The target was a DUF2283 domain-containing protein from Methanobacterium, possibly a single domain of the full protein. Its site was a stretch of strands and adjoining loops, rich in acidic and aromatic side chains.

Target sequence: MVVKEFEIKEHYDPIADSLYIRIIDDYEYLESIDLGENVILDFDKNHVPVALEIVDASRKLNVNPFSLKRIVEVTMQIRIKEETIKLHANLSVPVHNKQLKKPVDITAVNDVDIPQIQTNFATA

Starting minibinder, 85 residues: NEIEKKFAELAEKLAEEEVKAYFEQFNLDPEKNPELFKQTVDILAEPIFKLLVVLAQNPTEEEFEEAFEALKQAALEVQRILKRQ

Co-folded model of the target and the binder:
Amino acid sequence: MVVKEFEIKEHYDPIADSLYIRIIDDYEYLESIDLGENVILDFDKNHVPVALEIVDASRKLNVNPFSLKRIVEVTMQIRIKEETIKLHANLSVPVHNKQLKKPVDITAVNDVDIPQIQTNFATA
Amino acid sequence: NEIEKKFAELAEKLAEEEVKAYFEQFNLDPEKNPELFKQTVDILAEPIFKLLVVLAQNPTEEEFEEAFEALKQAALEVQRILKRQ
């Protein structure tokens, strides 16, 4: 199993209500896979996962858009195996002078021919 | 007319500011991609202009929500275009 580590950044767009999380390094986009549950996963030309998009993010996560504009920390792990793609992410958002952790957990079918890999992501 | 011309100018400026933020999101430089920048600004400017016109006409909640939904879809389209670069 190949394991890779990336530093990431996030951007929340309140007009689109979309949360986009990508590695900070430049990459060559290849394709996206819809994991369901309003989550889309982007891959580079080497089929390495490099970005995540959450659509309708305030409703999906039950977090006010003002809090999503102020995300403090994101960690994410993506494990791609022969038959499954597993994603686990944690978002830390401020609410009333406290930090609230919002988990995102998805298990999807790997019905594409993507190499097995685990990638770990964290904001700096 | 002059009012519509001012709304069109404002819509373009607002679209440019928002598209610059999207360019930063995707590590793209507007100066290195002037045709892409113009394309994406044009996509976003039209629904912004329509929203400004709607707001000036004392809209119902439904009229406002319809105009804003068009803007939301245009913003998503711009982001989809930019991520494929």

On the binder's first helix, Tyr22 hydrogen-bonded to target Asp13, Gln25 to target His11, and Phe26 rested against target Tyr20. On its third helix, Leu71, Lys72 and Leu76 covered the target's Ile15 and Ala16 loop, while Arg80 and Lys83 met the acidic patch formed by target Asp42 and Glu53.

All structures and changes in binding were predicted by computation, and none was checked by experiment. Each trial made replacements in the best design so far, called the template.

## Trial 1: F26L/R84A

In this binder, F26L/R84A was predicted to reduce binding sharply. Phe26 had lain against target Tyr20, whereas leucine found no steady partner. Alanine kept only a trace of the packing between Arg84 and target Tyr29. Losing cover on two aromatic rings probably explained the decline, and the starting design remained the template.

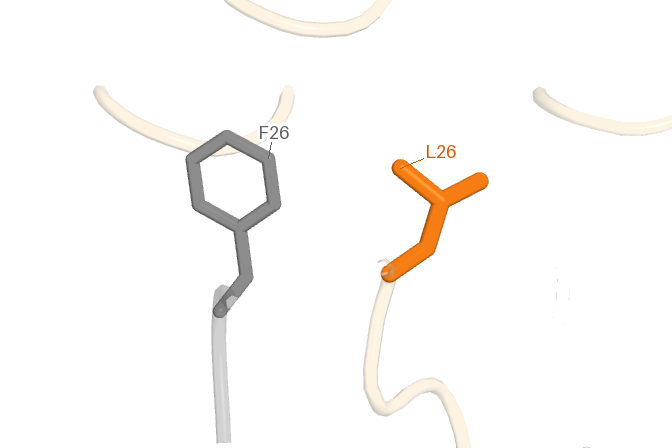
F26L, with the old binder laid onto the new pose, the old side chain gray and the new one orange; target residues, otherwise blue, are too distant to be drawn. Throughout, dashed lines are the polar contacts of just the one model drawn; the text counts only contacts that most of the models share.

## Trial 2: L76D/R80S

Our calculations indicated that L76D/R80S strongly disfavored complex formation, and the pair was dropped. Leu76 had touched target Ala16, and Arg80 had formed a salt bridge with target Glu53. The variant could not be placed reliably, so its contacts were unknown. Adding an acid and removing a base plausibly suited this acidic surface poorly.

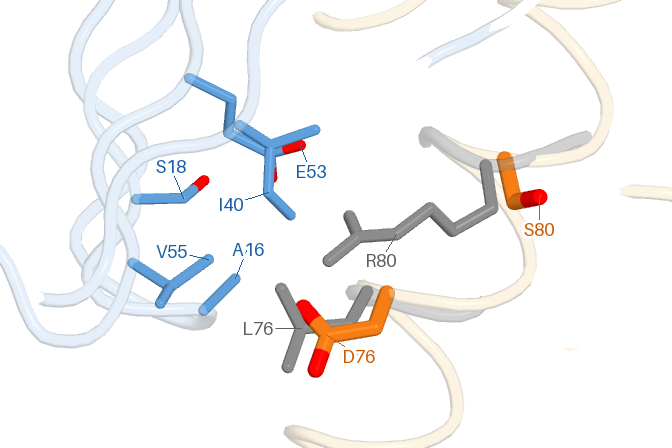
L76D/R80S, with target Ala16, Ser18, Ile40, Glu53 and Val55.

## Trial 3: Y22F/K83I

The binder with Y22F/K83I was expected to bind less avidly than the template. Phe22 still lay against target Asp13 but lacked the hydroxyl for a hydrogen bond. Ile83 reached target Tyr20, giving up the lysine's salt bridges to target Asp42 and Glu53 and its hydrogen bond to target Ser32. The polar losses at either position could have been responsible, and neither replacement was kept.

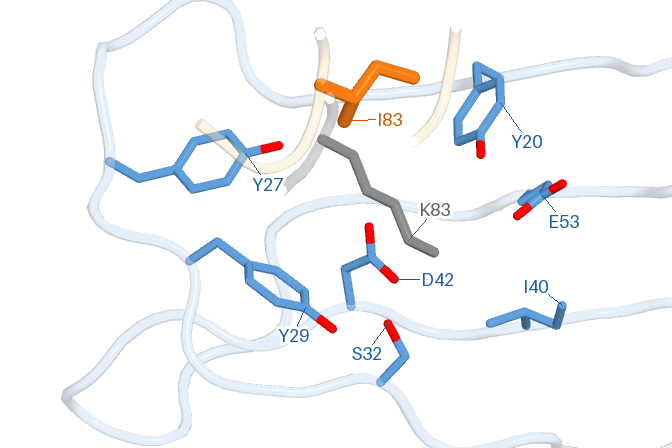
K83I, with target Tyr20, Tyr29, Ser32, Asp42 and Glu53 among the residues drawn.

## Trial 4: Y22D/Q25L

In this binder, Y22D/Q25L reduced predicted binding, so the template stood. Asp22 put a negative charge beside target Asp13, where tyrosine had offered a hydrogen bond. Leu25 lost the glutamine's hydrogen bond to target His11 but nestled among target His11, Tyr20 and Arg22. Charge repulsion seemed the likelier cause, although the pairing hid the leucine's own effect.

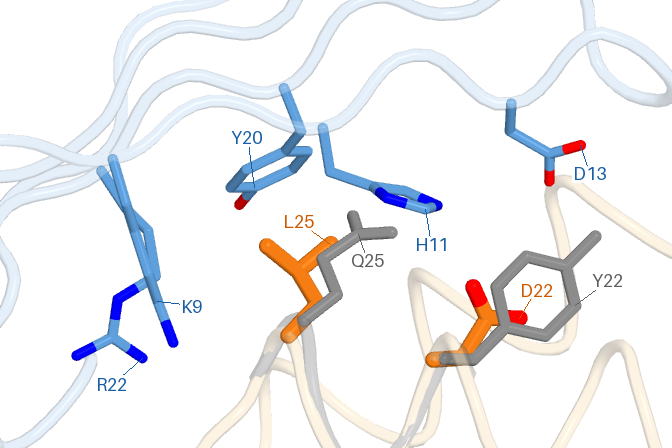
Y22D/Q25L, with target Lys9, His11, Asp13, Tyr20 and Arg22.

## Trial 5: F26V/K72R

Our calculations indicated that F26V/K72R disfavored complex formation, and it was set aside. Val26 only grazed target Tyr20, which the longer phenylalanine had covered. Arg72 hydrogen-bonded to the backbone of target Ala16 but did not retain the lysine's salt bridge to target Asp56. Conserving a charge had not conserved its pairing, and either loss may have mattered.

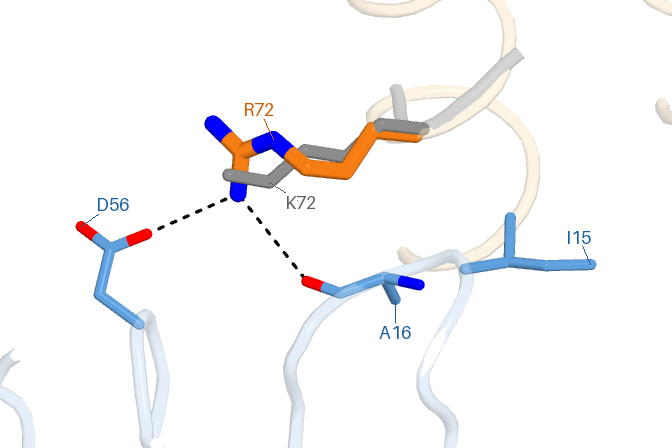
K72R, with target Ile15, Ala16 and Asp56.

## Trial 6: F26R/F68W

The binder with F26R/F68W was predicted to bind less avidly than the template and was not retained. Arg26 preserved the packing on target Tyr20 and added a hydrogen bond to it, while Trp68, like the phenylalanine before it, scarcely reached target Ile15. Elsewhere, binder Arg80 lost its salt bridge to target Glu53. The contacts at the replaced positions did not explain the decline.

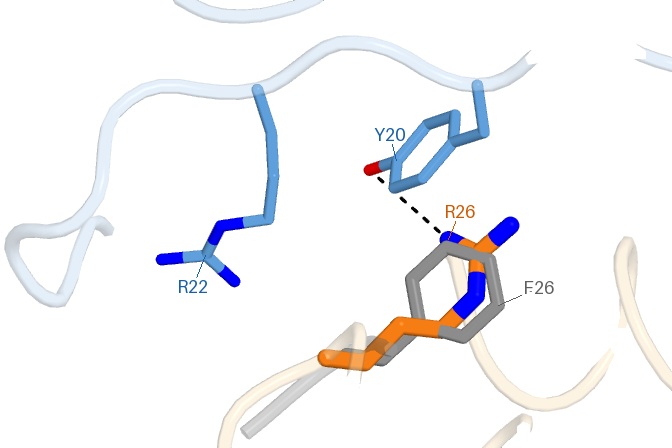
F26R, with target Tyr20 and Arg22.

## Trial 7: Q25G/K83Y

In this binder, Q25G/K83Y was computed to weaken binding, leaving the template unchanged. Gly25 offered a backbone hydrogen bond to target His11 in place of the glutamine's side-chain contacts. Tyr83 settled against target Tyr20 and Arg22, the lysine's salt bridges vanished, and the pose shifted. As with Ile83, new packing may have been a poor substitute for charge pairing.

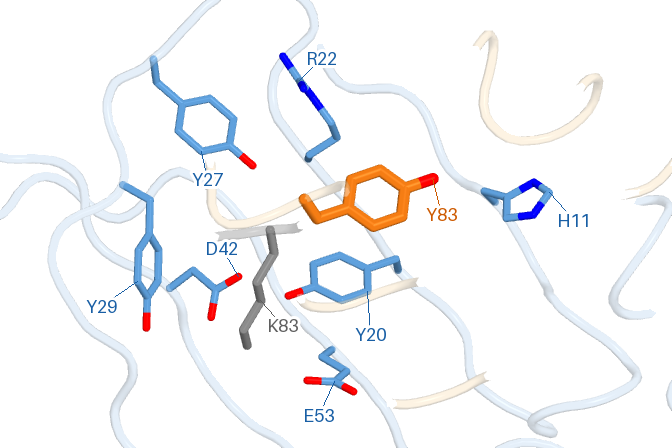
K83Y, with target Tyr20, Arg22, Tyr27, Asp42 and Glu53 among the residues drawn.

## Trial 8: Q79F/L82V

Our calculations indicated that Q79F/L82V favored complex formation, and this variant became the template. Gln79 had hydrogen-bonded to target Asp13 and Ser18, whereas Phe79 leaned on target Tyr20. Binder Lys83 also reached that ring, and binder Ala75 met target Ala16. Position 82 made no steady contact before or after. Burying more of the target's tyrosine probably outweighed the lost hydrogen bonds, though an indirect contribution from Val82 could not be excluded.

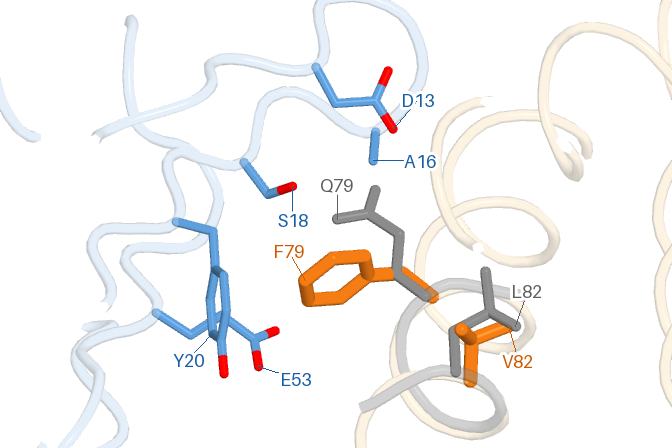
Q79F/L82V, with target Asp13, Ala16, Ser18, Tyr20 and Glu53.

## Trial 9: E18G/Y22I

The binder with E18G/Y22I was expected to bind less avidly than the new template and was discarded. Gly18 removed a like charge near target Asp13 but also the packing on target Ile15. Ile22 lost the tyrosine's hold on target Asp13. Relief of repulsion apparently did not repay these losses, and glycine may also have loosened the helix.

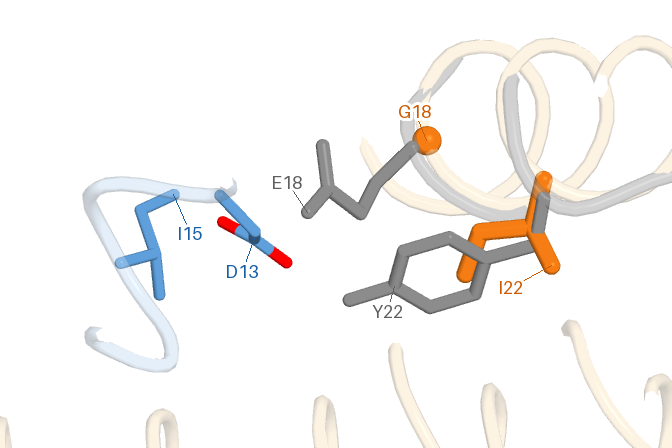
E18G/Y22I, with target Asp13 and Ile15.

## Trial 10: Q25E/R84E

In this binder, Q25E/R84E lowered predicted binding and was not carried forward. Glu25 lay against target Arg22 without forming a salt bridge and lost the glutamine's contacts with target His11. Glu84 touched target Tyr29, as arginine had. The lost histidine contacts or the extra negative charge facing an acidic target could have accounted for the result.

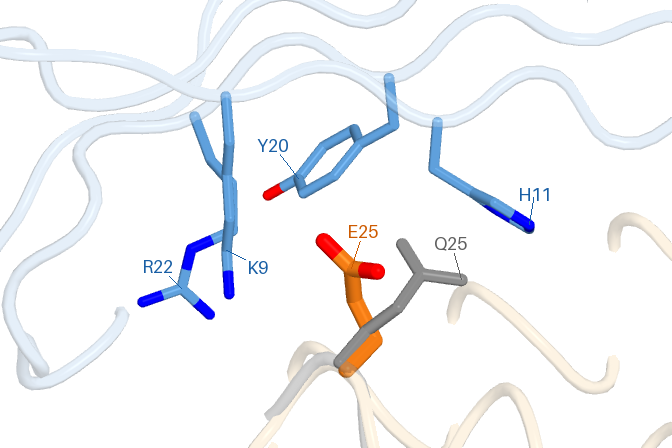
Q25E, with target Lys9, His11, Tyr20 and Arg22.

## Trial 11: Q25L/R80H

Our calculations indicated that Q25L/R80H favored complex formation, and both replacements entered the template. Leu25 gave up the hydrogen bond to target His11 but packed against both that residue and target Arg22, keeping the backbone hydrogen bond to the latter. His80 exchanged a salt bridge with target Glu53 for a hydrogen bond. Broader nonpolar contact at position 25 was a plausible source of the gain, though neither replacement was tested alone. On that reading, Asp22 had masked the leucine's benefit in trial 4.

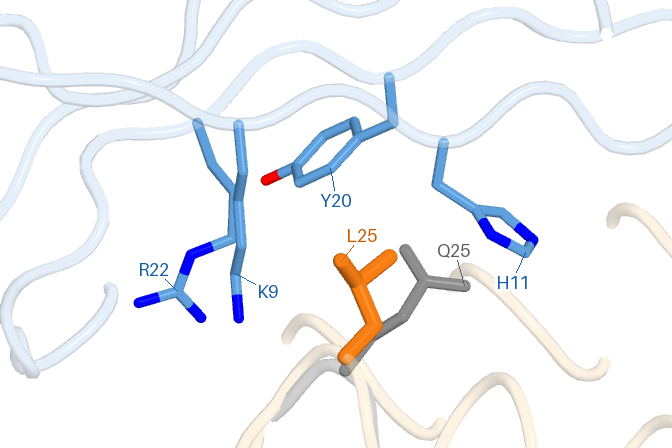
Q25L, with target Lys9, His11, Tyr20 and Arg22.

## Trial 12: Y22D/F68K

The binder with Y22D/F68K was predicted to bind far less avidly than the template, which stayed in place. Asp22 again replaced a hydrogen bond to target Asp13 with a like charge. Lys68 lost the phenylalanine's faint contact with target Ile15. Repulsion fitted both Asp22 trials, and the lysine may additionally have disturbed the binder's own packing.

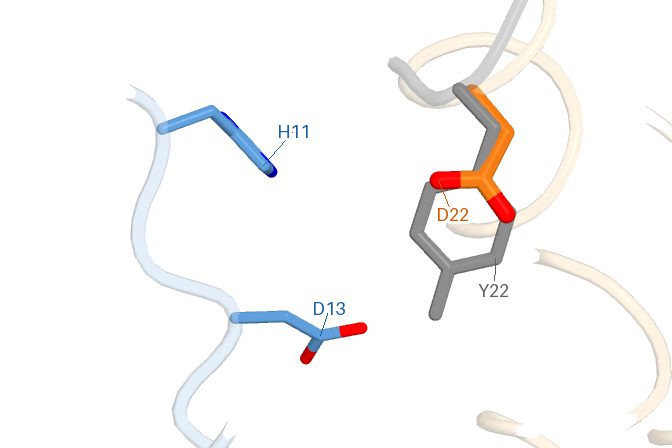
Y22D, with target His11 and Asp13.

## Trial 13: E18K/P47K

In this binder, E18K/P47K left predicted binding about the same, and the template was kept. Lys18 turned the like-charge contact with target Asp13 into a salt bridge and still touched target Ile15. Position 47, in the second helix, had no steady target contact in either form, and binder Ala75 lost touch with target Ala16. An attractive-looking charge pair thus came with no net gain, perhaps because exposed salt bridges compete with water.

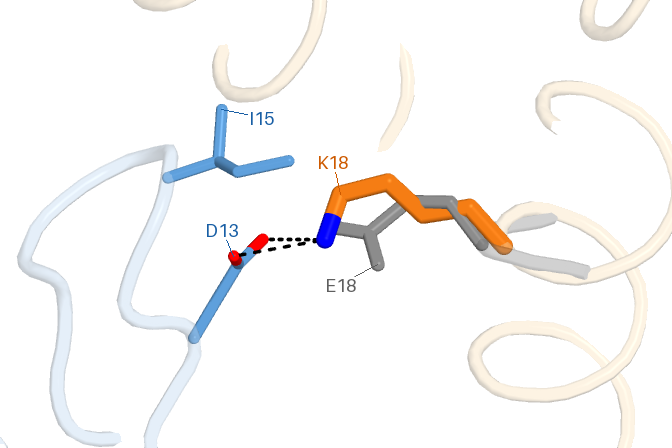
E18K, with target Asp13 and Ile15.

## Trial 14: E18V/L25Y

Our calculations indicated that E18V/L25Y greatly disfavored complex formation, and it was dropped. Glu18 had touched target Ile15, and Leu25 had fitted against target His11 and Arg22. No trustworthy arrangement emerged for the variant. Tyrosine may have been too bulky for the leucine's place, but there were no contacts to confirm this or to rule out the valine.

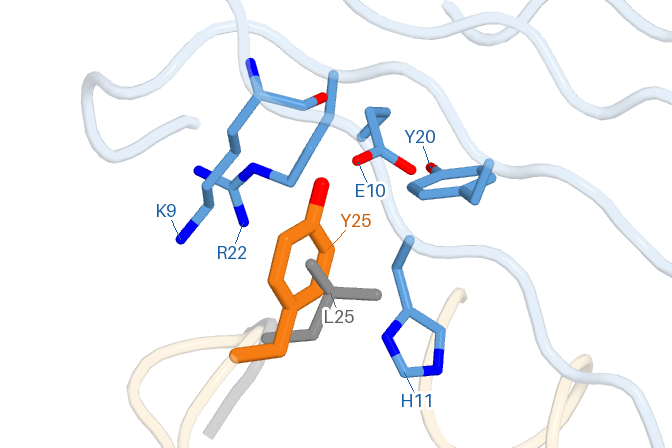
L25Y, with the variant laid onto the earlier design's pose beside target Lys9, Glu10, His11, Tyr20 and Arg22.

## Trial 15: A21M/F79T

The binder with A21M/F79T was expected to bind less avidly than the template and was not adopted. Met21 packed against target His11, which alanine had only brushed. In the template, Phe79 spanned target Tyr20 and Glu53, but threonine reached only the tyrosine. Its smaller surface and lower helix propensity may have outweighed the methionine's added contact.

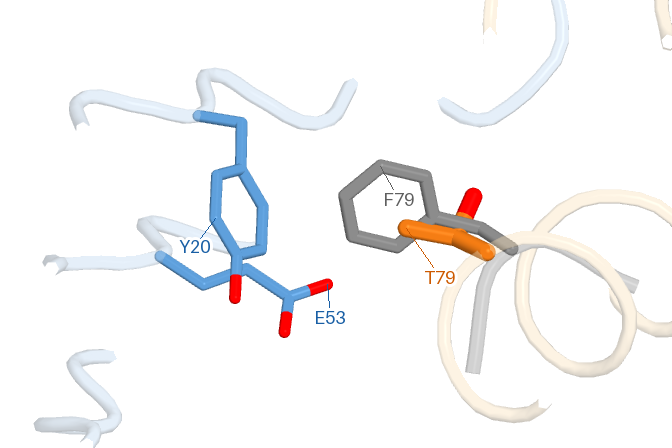
F79T, with target Tyr20 and Glu53.

## Trial 16: E18R/F79H

In this binder, E18R/F79H was modelled as reducing binding, so the template held. Arg18 replaced the like-charge contact with target Asp13 with a salt bridge, and His79 retained the phenylalanine's partners, target Tyr20 and Glu53. Since a similar bridge had accompanied a neutral result in trial 13, the smaller, more polar ring was the likelier cause.

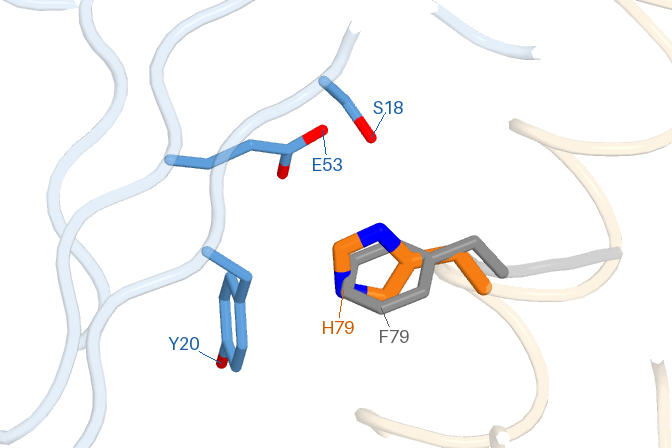
F79H, with target Ser18, Tyr20 and Glu53.

## Trial 17: L71M/F79Y

Our calculations indicated that L71M/F79Y strongly disfavored complex formation, and neither replacement was kept. Met71 still touched target Ile15, and Tyr79 still met target Tyr20 and Glu53. However, binder Phe26 and Lys83 both lost their packing on target Tyr20, and binder His80 lost its hydrogen bond to target Glu53. The added hydroxyl may have unsettled this cluster, although the methionine could have contributed.

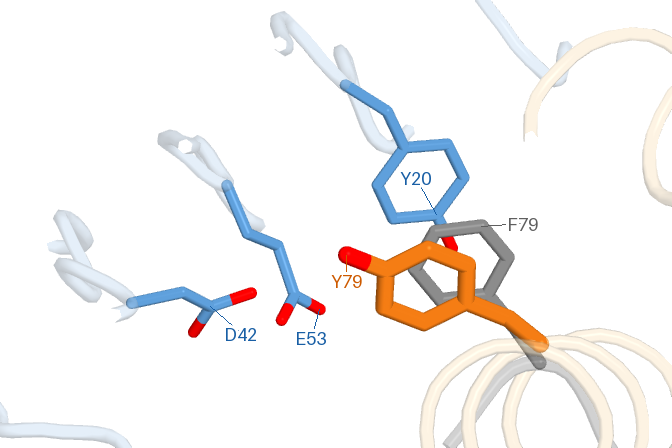
F79Y, with target Tyr20, Asp42 and Glu53.

## The resulting design and the target's preferences

The best design came from trial 11 and carried Q25L/Q79F/R80H/L82V. It was predicted to bind far better than the starting design, and its interface was modelled with confidence.

Final sequence: NEIEKKFAELAEKLAEEEVKAYFELFNLDPEKNPELFKQTVDILAEPIFKLLVVLAQNPTEEEFEEAFEALKQAALEVFHIVKRQ

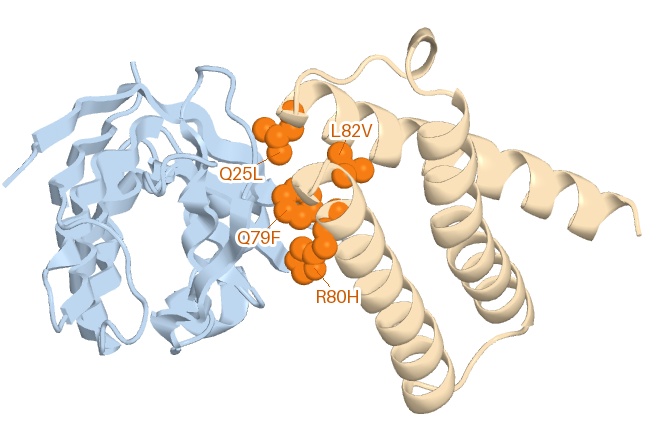
The whole final complex, with the target pale blue, the binder pale orange and the side chains that differ from the start as orange spheres.

Because replacements always came in pairs, the preferences at single positions remained inferences. The predictions favored nonpolar cover over the target's strands, with binder Phe26 and Phe79 on target Tyr20 and binder Leu25 against target His11 and Arg22. Binder Leu71, Ala75 and Leu76 extended that cover to the target's Ile15 and Ala16 loop, and binder Arg84 lay against target Tyr29. For the target's acids, the predictions favored hydrogen-bonding or positive partners: binder Tyr22 for Asp13, Lys72 for Asp56, His80 for Glu53, and Lys83 for both Asp42 and Glu53.

The predictions went against variants that introduced acids at binder positions 22, 25, 76 or 84, put glycine or tyrosine at 25, or replaced Tyr22, Phe26 or Lys83. A salt bridge from position 18 brought no evident benefit. At position 79, they favored the plain hydrophobic ring of phenylalanine over every more polar side chain tried.